The target is a hemerythrin-like domain-containing protein from Magnetospirillum.

Target sequence: MDGLNVGVAALDEAHRDMFYLMGDLSEAVHAKSVRAALAMARDFVAKVEGHFDVEGEMMTRLGFPGAAVHQAKHAATRDKVIDLERALSDENLGLASSILGELESVYFRELLNEDMILANYSSAQAS

Starting binder: MLSKEVRAKNRARYIEYLPLLQEYLARKKSYGDDSPHNLEVIAELEKQIAFAKAEIKELGENQ

Predicted complex (target, then binder):
């Protein structure tokens, strides 16, 4: 494996893991499986924080011009994920469903595209 | 102004992501949930799937 692409490979793997976990979490919330959803939300918080740490390090190393915008979206996403876990801990499924829907919409509308932009930028820098 | 190698890497990334988006969309639709937030997520997924398909075509045809 090319050492220059290790950071990009880690991003791709993390995106897949988060994609599947978010989908499972969505299913658990829809099924009203509170205990399963809460366990998944806690795992999701940890994975999101780990992913954002890796992206932050990569953006700094590359001098990524979009870093400030990307990190602001990270902060907003992190806040939403924490609020989701809290709503599930309180067994407030209605609020949890609403927060999760907002998180999903932002992810597919904005964050996925921003992650692709960073990955493409990283690939261009490796030339 | 992307190089041929970078275009190929970007295309491969979209090819990998497309089936994941399609699977997620199918799961969201299977709930039969007509709430505004669920419908909004479905609409966003449909937009991203269309965008990914267009990118796969564009990045493959200009090489």

Every structure and effect described here is computed, an expectation from a prediction model that may not match real binding.

The first round makes the replacement R13H in the binder's first helix. It is predicted to bind about as well as the start, so the start remains the running best. R13 forms a salt bridge with target D12, hydrogen-bonds to N120 and lies against M116 and A119. H13 keeps only the contact with M116. Elsewhere, K9 gains a hydrogen bond to S123, and the salt bridge to target R109 passes from E40 to E44. Those shifts may offset what is lost at position 13, though the contacts can't settle it.

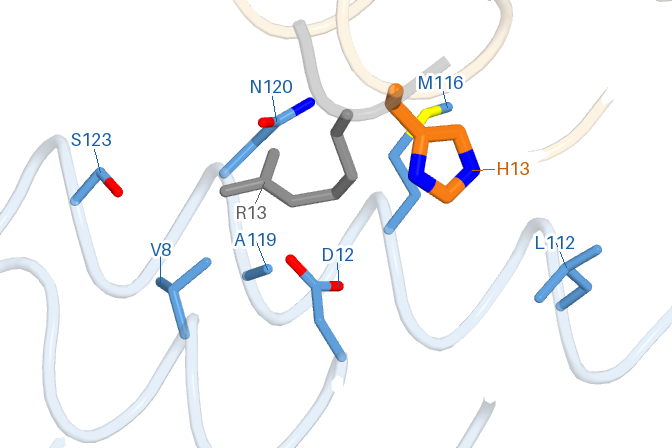
Close-up of R13H, with the old side chain gray, the new one orange and target residues including D12, M116, A119 and N120 blue. Throughout, dashed lines are the polar contacts of just the one model drawn; the text follows the consensus of the predictions, so the two can differ.

The next round pairs E16N with R27Y, both in helix 1. The pair is predicted to bind worse than the running best and is not kept. E16 forms a salt bridge with target R16, while N16 makes no steady contact. R27 holds the backbone of G23 and forms salt bridges with D24 and E27. Y27 still reaches the G23 backbone and hydrogen-bonds to E27, but it has no charge to offer these two acids. Lost charge pairing at both positions is a likely reason, and the round can't say which replacement matters more.

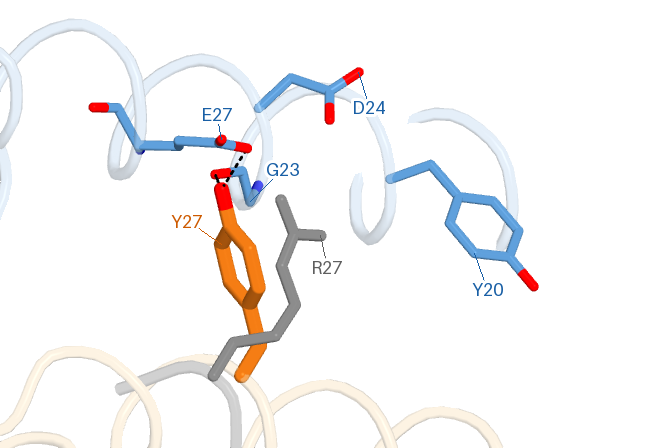
Close-up of R27Y, with target residues Y20, G23, D24 and E27.

Y31W comes next, near the end of helix 1. It is expected to be a stronger binder than the start, and it becomes the running best. Y31 lies against S26, E27 and H30, with a hydrogen bond from its side chain to the backbone of E27 and another from its own backbone to H30. W31 keeps its packing on S26 and H30 and hydrogen-bonds to E27. The larger aromatic surface probably suits this patch, even with one hydrogen bond fewer.

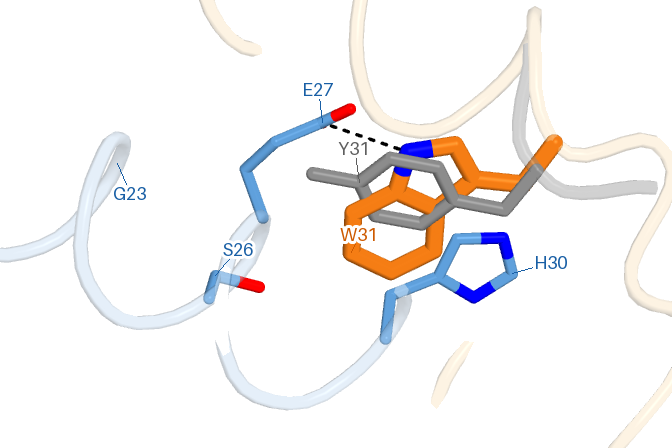
Close-up of Y31W, with target residues G23, S26, E27 and H30.

Now Y17A and K28E go into helix 1 together. This version is predicted to bind more weakly than the running best, which stays as it was. Y17 packs on target L112 and M116, and A17 is too short to make any steady contact. K28 hydrogen-bonds to S26 and forms a salt bridge with E104. E28 keeps the bond to S26 but sets a negative charge close to the negative E104. Either a lost aromatic ring or a reversed charge could plausibly cost binding, and here they can't be separated.

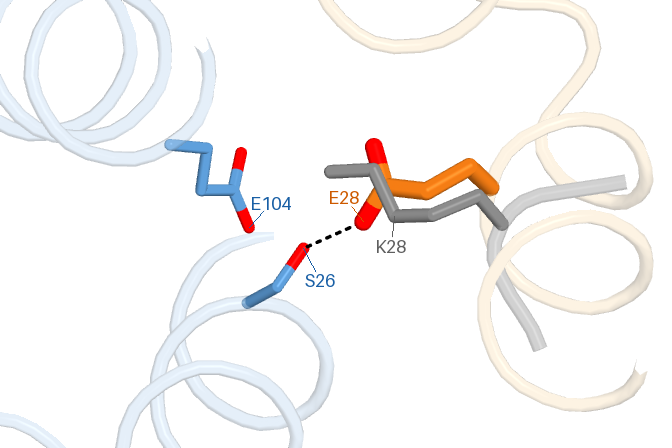
Close-up of K28E, with target residues S26 and E104.

A single replacement follows in the middle of helix 1, Y24S. It is expected to hurt, and the running best is unchanged. Y24 sits in a pocket lined by M22, G23, E104 and F108, and it also hydrogen-bonds to E104. S24 manages only a slight contact with F19, and the whole binder settles differently on the target. R27 picks up a salt bridge with E104 in the new placement, evidently without making up the difference. The likely reason is size, since serine is far too small to replace the tyrosine ring.

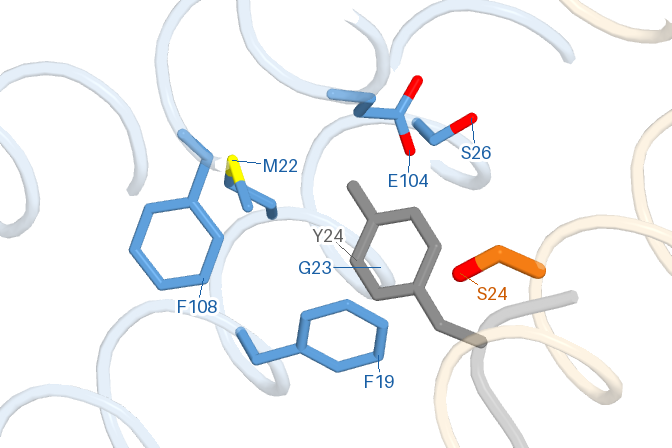
Close-up of Y24S, with target residues F19, M22, G23, S26, E104 and F108.

This round combines L21A in helix 1 with E44R in helix 2. The double replacement is predicted to bind worse than the running best and is set aside. L21 packs between F19 and F108, whereas A21 only grazes F19. E44 lies against F108 and R109, and R44 turns to S105 instead, with a hydrogen bond and some packing. An arginine would not be expected to sit comfortably beside the positive R109. The smaller side chain at 21 may also contribute, but the pair doesn't show how much.

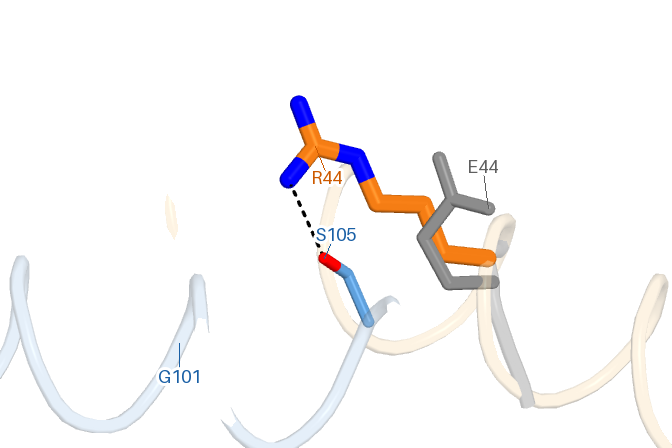
Close-up of E44R, the old binder laid onto the new pose, with target residues G101 and S105.

L21A returns, this time alongside K28N. Again the result is expected to be a weaker binder than the running best. A21 once more loses F108 and keeps only a light touch on F19. At position 28, the lysine's salt bridge with E104 disappears, and N28 makes only a slight contact with S26. L21A is now in two losing pairs, which fits a need for greasy bulk between the two phenylalanines, though neither pair tests it alone.

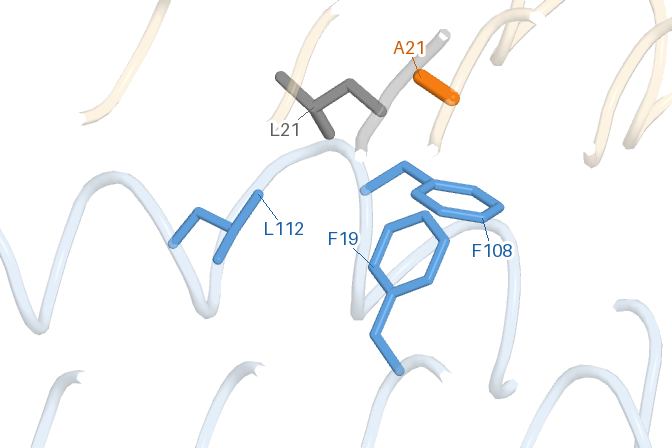
Close-up of L21A, with target residues F19, F108 and L112.

One replacement is made here, L20R in helix 1. It is predicted to bind about as well as the running best, so nothing is carried forward. L20 lies over R16, F19 and Y20 of the target, and R20 covers the same three residues. Its positive charge comes close to the positive R16, which would normally be unwelcome. The long carbon chain of arginine may preserve enough packing to balance that.

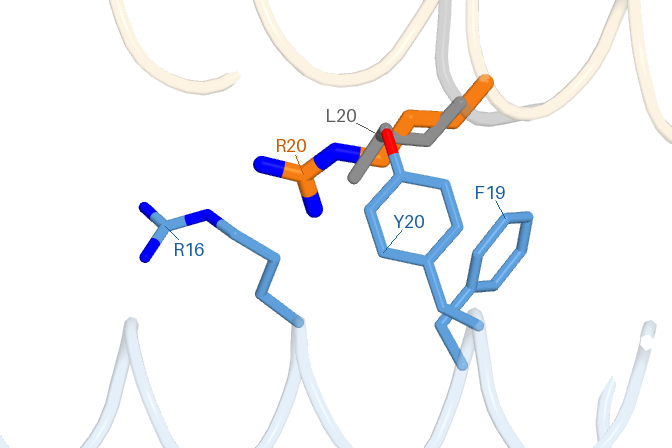
Close-up of L20R, with target residues R16, F19 and Y20.

V6Q and Y17W arrive together, both in helix 1. They are predicted to bind more tightly than the running best and replace it. V6 packs on target A124, while Q6 moves to N120, packing on it and hydrogen-bonding to it. Y17 touches L112 and M116, and W17 spreads over H15, R16, F19, L111 and L112. A polar side chain facing an asparagine and a broader ring over a mostly greasy patch both make chemical sense. The gain belongs to the pair, as neither replacement is tested alone.

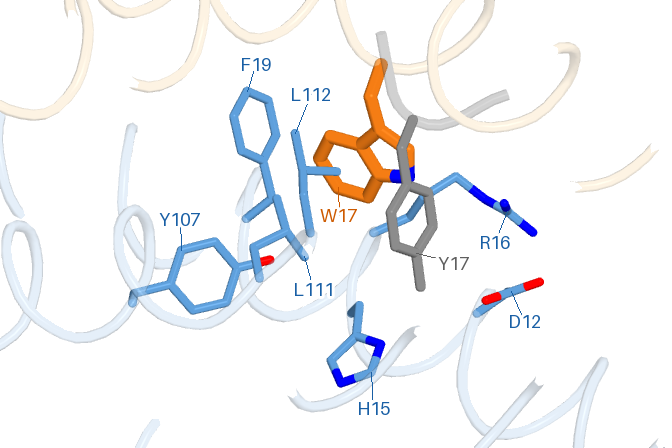
Close-up of Y17W, with target residues D12, H15, R16, F19, Y107, L111 and L112.

K28E is back, joined by L45F in helix 2. The pair is expected to hurt badly, and the running best stands. Before the change, K28 bonds to S26 and pairs with E104, while L45 packs on F108. Afterward the model finds no placement it trusts, so there are no new contacts to read. A negative charge facing E104 is a reasonable suspect, but the larger ring at 45 could be just as responsible.

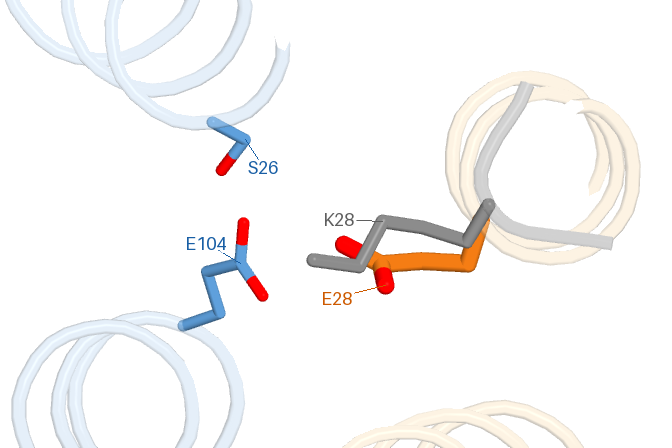
Close-up of K28E, with target residues S26 and E104.

L45 is changed again, now alone, as L45T. This is predicted to bind more weakly than the running best. T45 still packs on F108, as L45 does, so the loss is not in the list of partners at this position. Threonine is smaller and more polar than leucine, which probably makes it a poorer cover for a phenylalanine. Some neighbors shift too: W17 lets go of L111, and E44 no longer packs on R109.

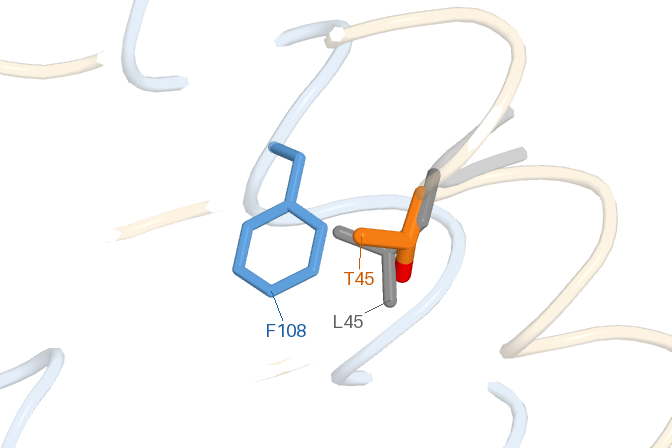
Close-up of L45T, with target residue F108.

Two arginines enter in this round, Y24R in helix 1 and Q48R in helix 2. The combination is predicted to bind worse, and the running best is kept. Y24 gives up its pocket of M22, G23, E104 and F108, and R24 holds only F19, by packing and a hydrogen bond to its backbone. Q48 packs on F108. R48 keeps that contact and adds hydrogen bonds to the backbones of D2, G3 and F108, with packing on D2 and L4. The binder shifts on the target, and Q6 loses N120. The new contacts at 48 evidently don't compensate, and the lost aromatic ring at 24 is a likely part of the reason.

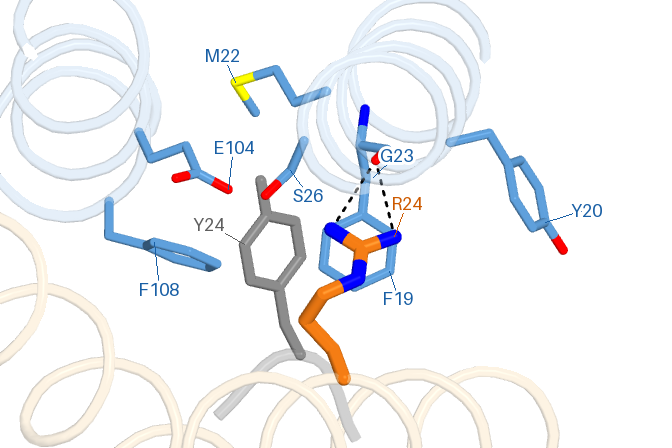
Close-up of Y24R, with target residues F19, Y20, M22, G23, S26, E104 and F108.

Y14F, in helix 1, removes a single hydroxyl group. It is expected to make no real difference, and the running best doesn't change. Y14 packs on L112 and M116, and F14 packs on the same two residues. Since the tyrosine has no hydrogen bond to the target in the running best, the ring probably does most of the work here.

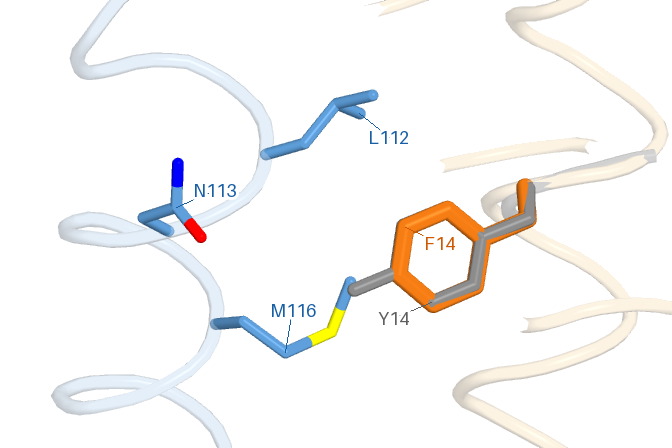
Close-up of Y14F, with target residues L112, N113 and M116.

Next come Q6R and L20V, both in helix 1. Together they are expected to make a far weaker binder than the running best. Q6 packs on N120 and hydrogen-bonds to it, while R6 packs on N120 and S123 without that bond. V20 still lies on F19 and also reaches Y20. Elsewhere, L21 loses F108, and E16 comes close to D12, which carries the same charge. The lost hydrogen bond may matter, but these contacts don't account for so large a drop.

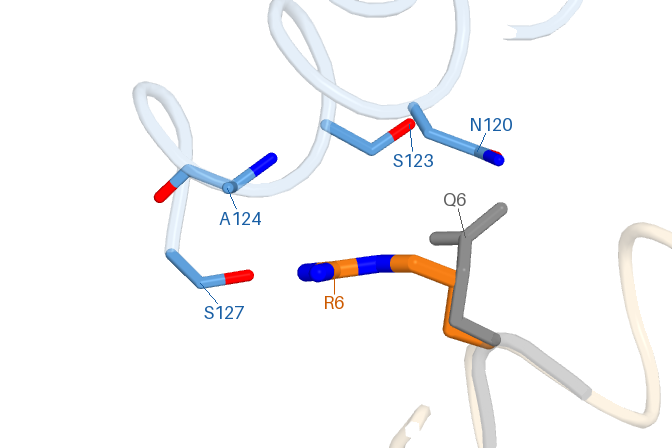
Close-up of Q6R, with target residues N120, S123, A124 and S127.

M1S and E16D are made together, at the loose start of the chain and in helix 1. The pair is predicted to bind better than the running best and takes its place. Neither M1 nor S1 has a steady contact with the target. E16 forms a salt bridge with R16, while the shorter D16 only skims it. On paper that is a loss, so the contacts at these positions don't explain the gain. F51 does begin to pack on L112, though the same contact appears with Y14F, which brings no benefit.

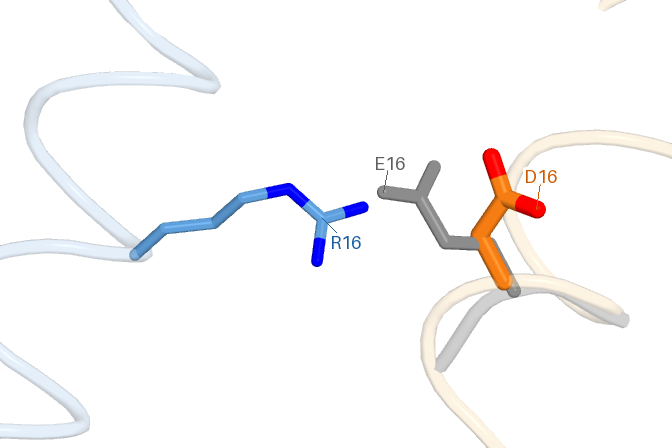
Close-up of E16D, with target residue R16.

The last round makes one replacement in helix 2, V41I. It is predicted to bind far worse than the running best, which therefore stands. V41 packs on G101 and E104. I41, larger by one carbon, keeps E104 but trades G101 for S105. Around it, Y14 loses L112 and W17 loses L111. The space beside G101 may be too tight for the extra bulk, although so small a change hardly explains the size of the drop by itself.

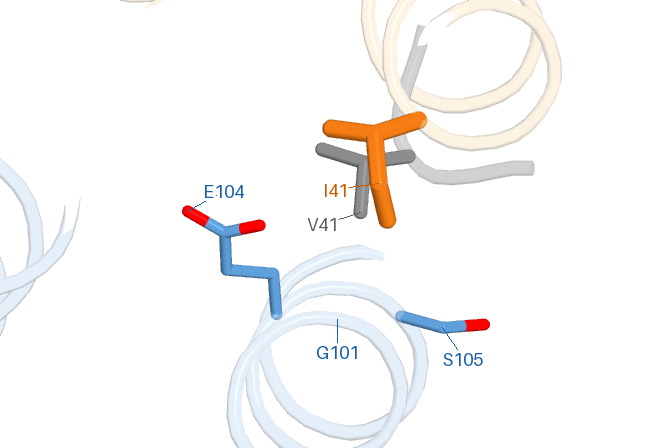
Close-up of V41I, with target residues G101, E104 and S105.

The overall best is the design from the round with M1S and E16D, which also carries Y31W, V6Q and Y17W. It is predicted to bind far more tightly than the start.

Final binder: SLSKEQRAKNRARYIDWLPLLQEYLARKKSWGDDSPHNLEVIAELEKQIAFAKAEIKELGENQ

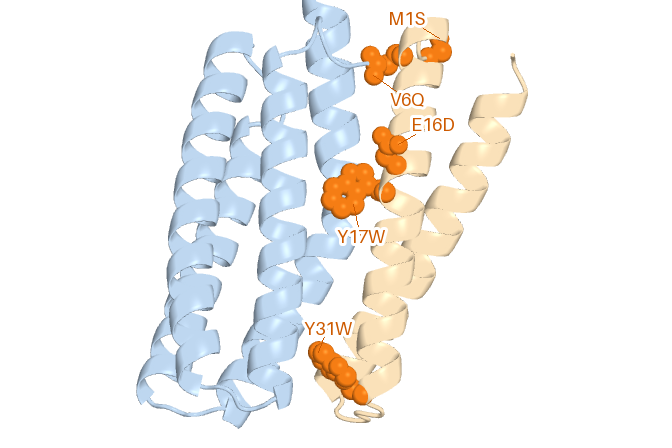
The whole final complex, with the target pale blue, the binder pale orange and the side chains that differ from the start shown as orange spheres.

What this target wants, as far as the predictions go, is a two-helix surface with aromatic and greasy side chains at its core and matched charges around them. Y24 is the clearest anchor: it fills the pocket of F19, M22, G23, E104 and F108, and serine there is expected to hurt. Tryptophan is favored at 31, against S26, E27 and H30, and probably at 17, where it covers H15, R16, F19, L111 and L112, though its gain comes together with V6Q. Position 14 wants an aromatic ring, with or without the hydroxyl.

Leucine is favored at 45 over threonine, against F108, and probably at 21 over alanine. Valine suits 41, where even isoleucine is predicted to cost a great deal. Position 20 tolerates arginine, while valine there has been seen only in a losing pair.

Among the charges, K28 faces E104 and is best left positive, since every pair that replaces it loses. R27 does a similar job beside E27, and E40 and E44 answer the positive R109. Position 13 is more forgiving, as histidine does about as well as arginine. Glutamine at 6 suits N120. Aspartate at 16 comes with a gain that the contacts leave unexplained.

The predictions therefore favor keeping bulk at the greasy positions, avoiding acids near E104 and extra positive charge near R109, and not adding size beside G101.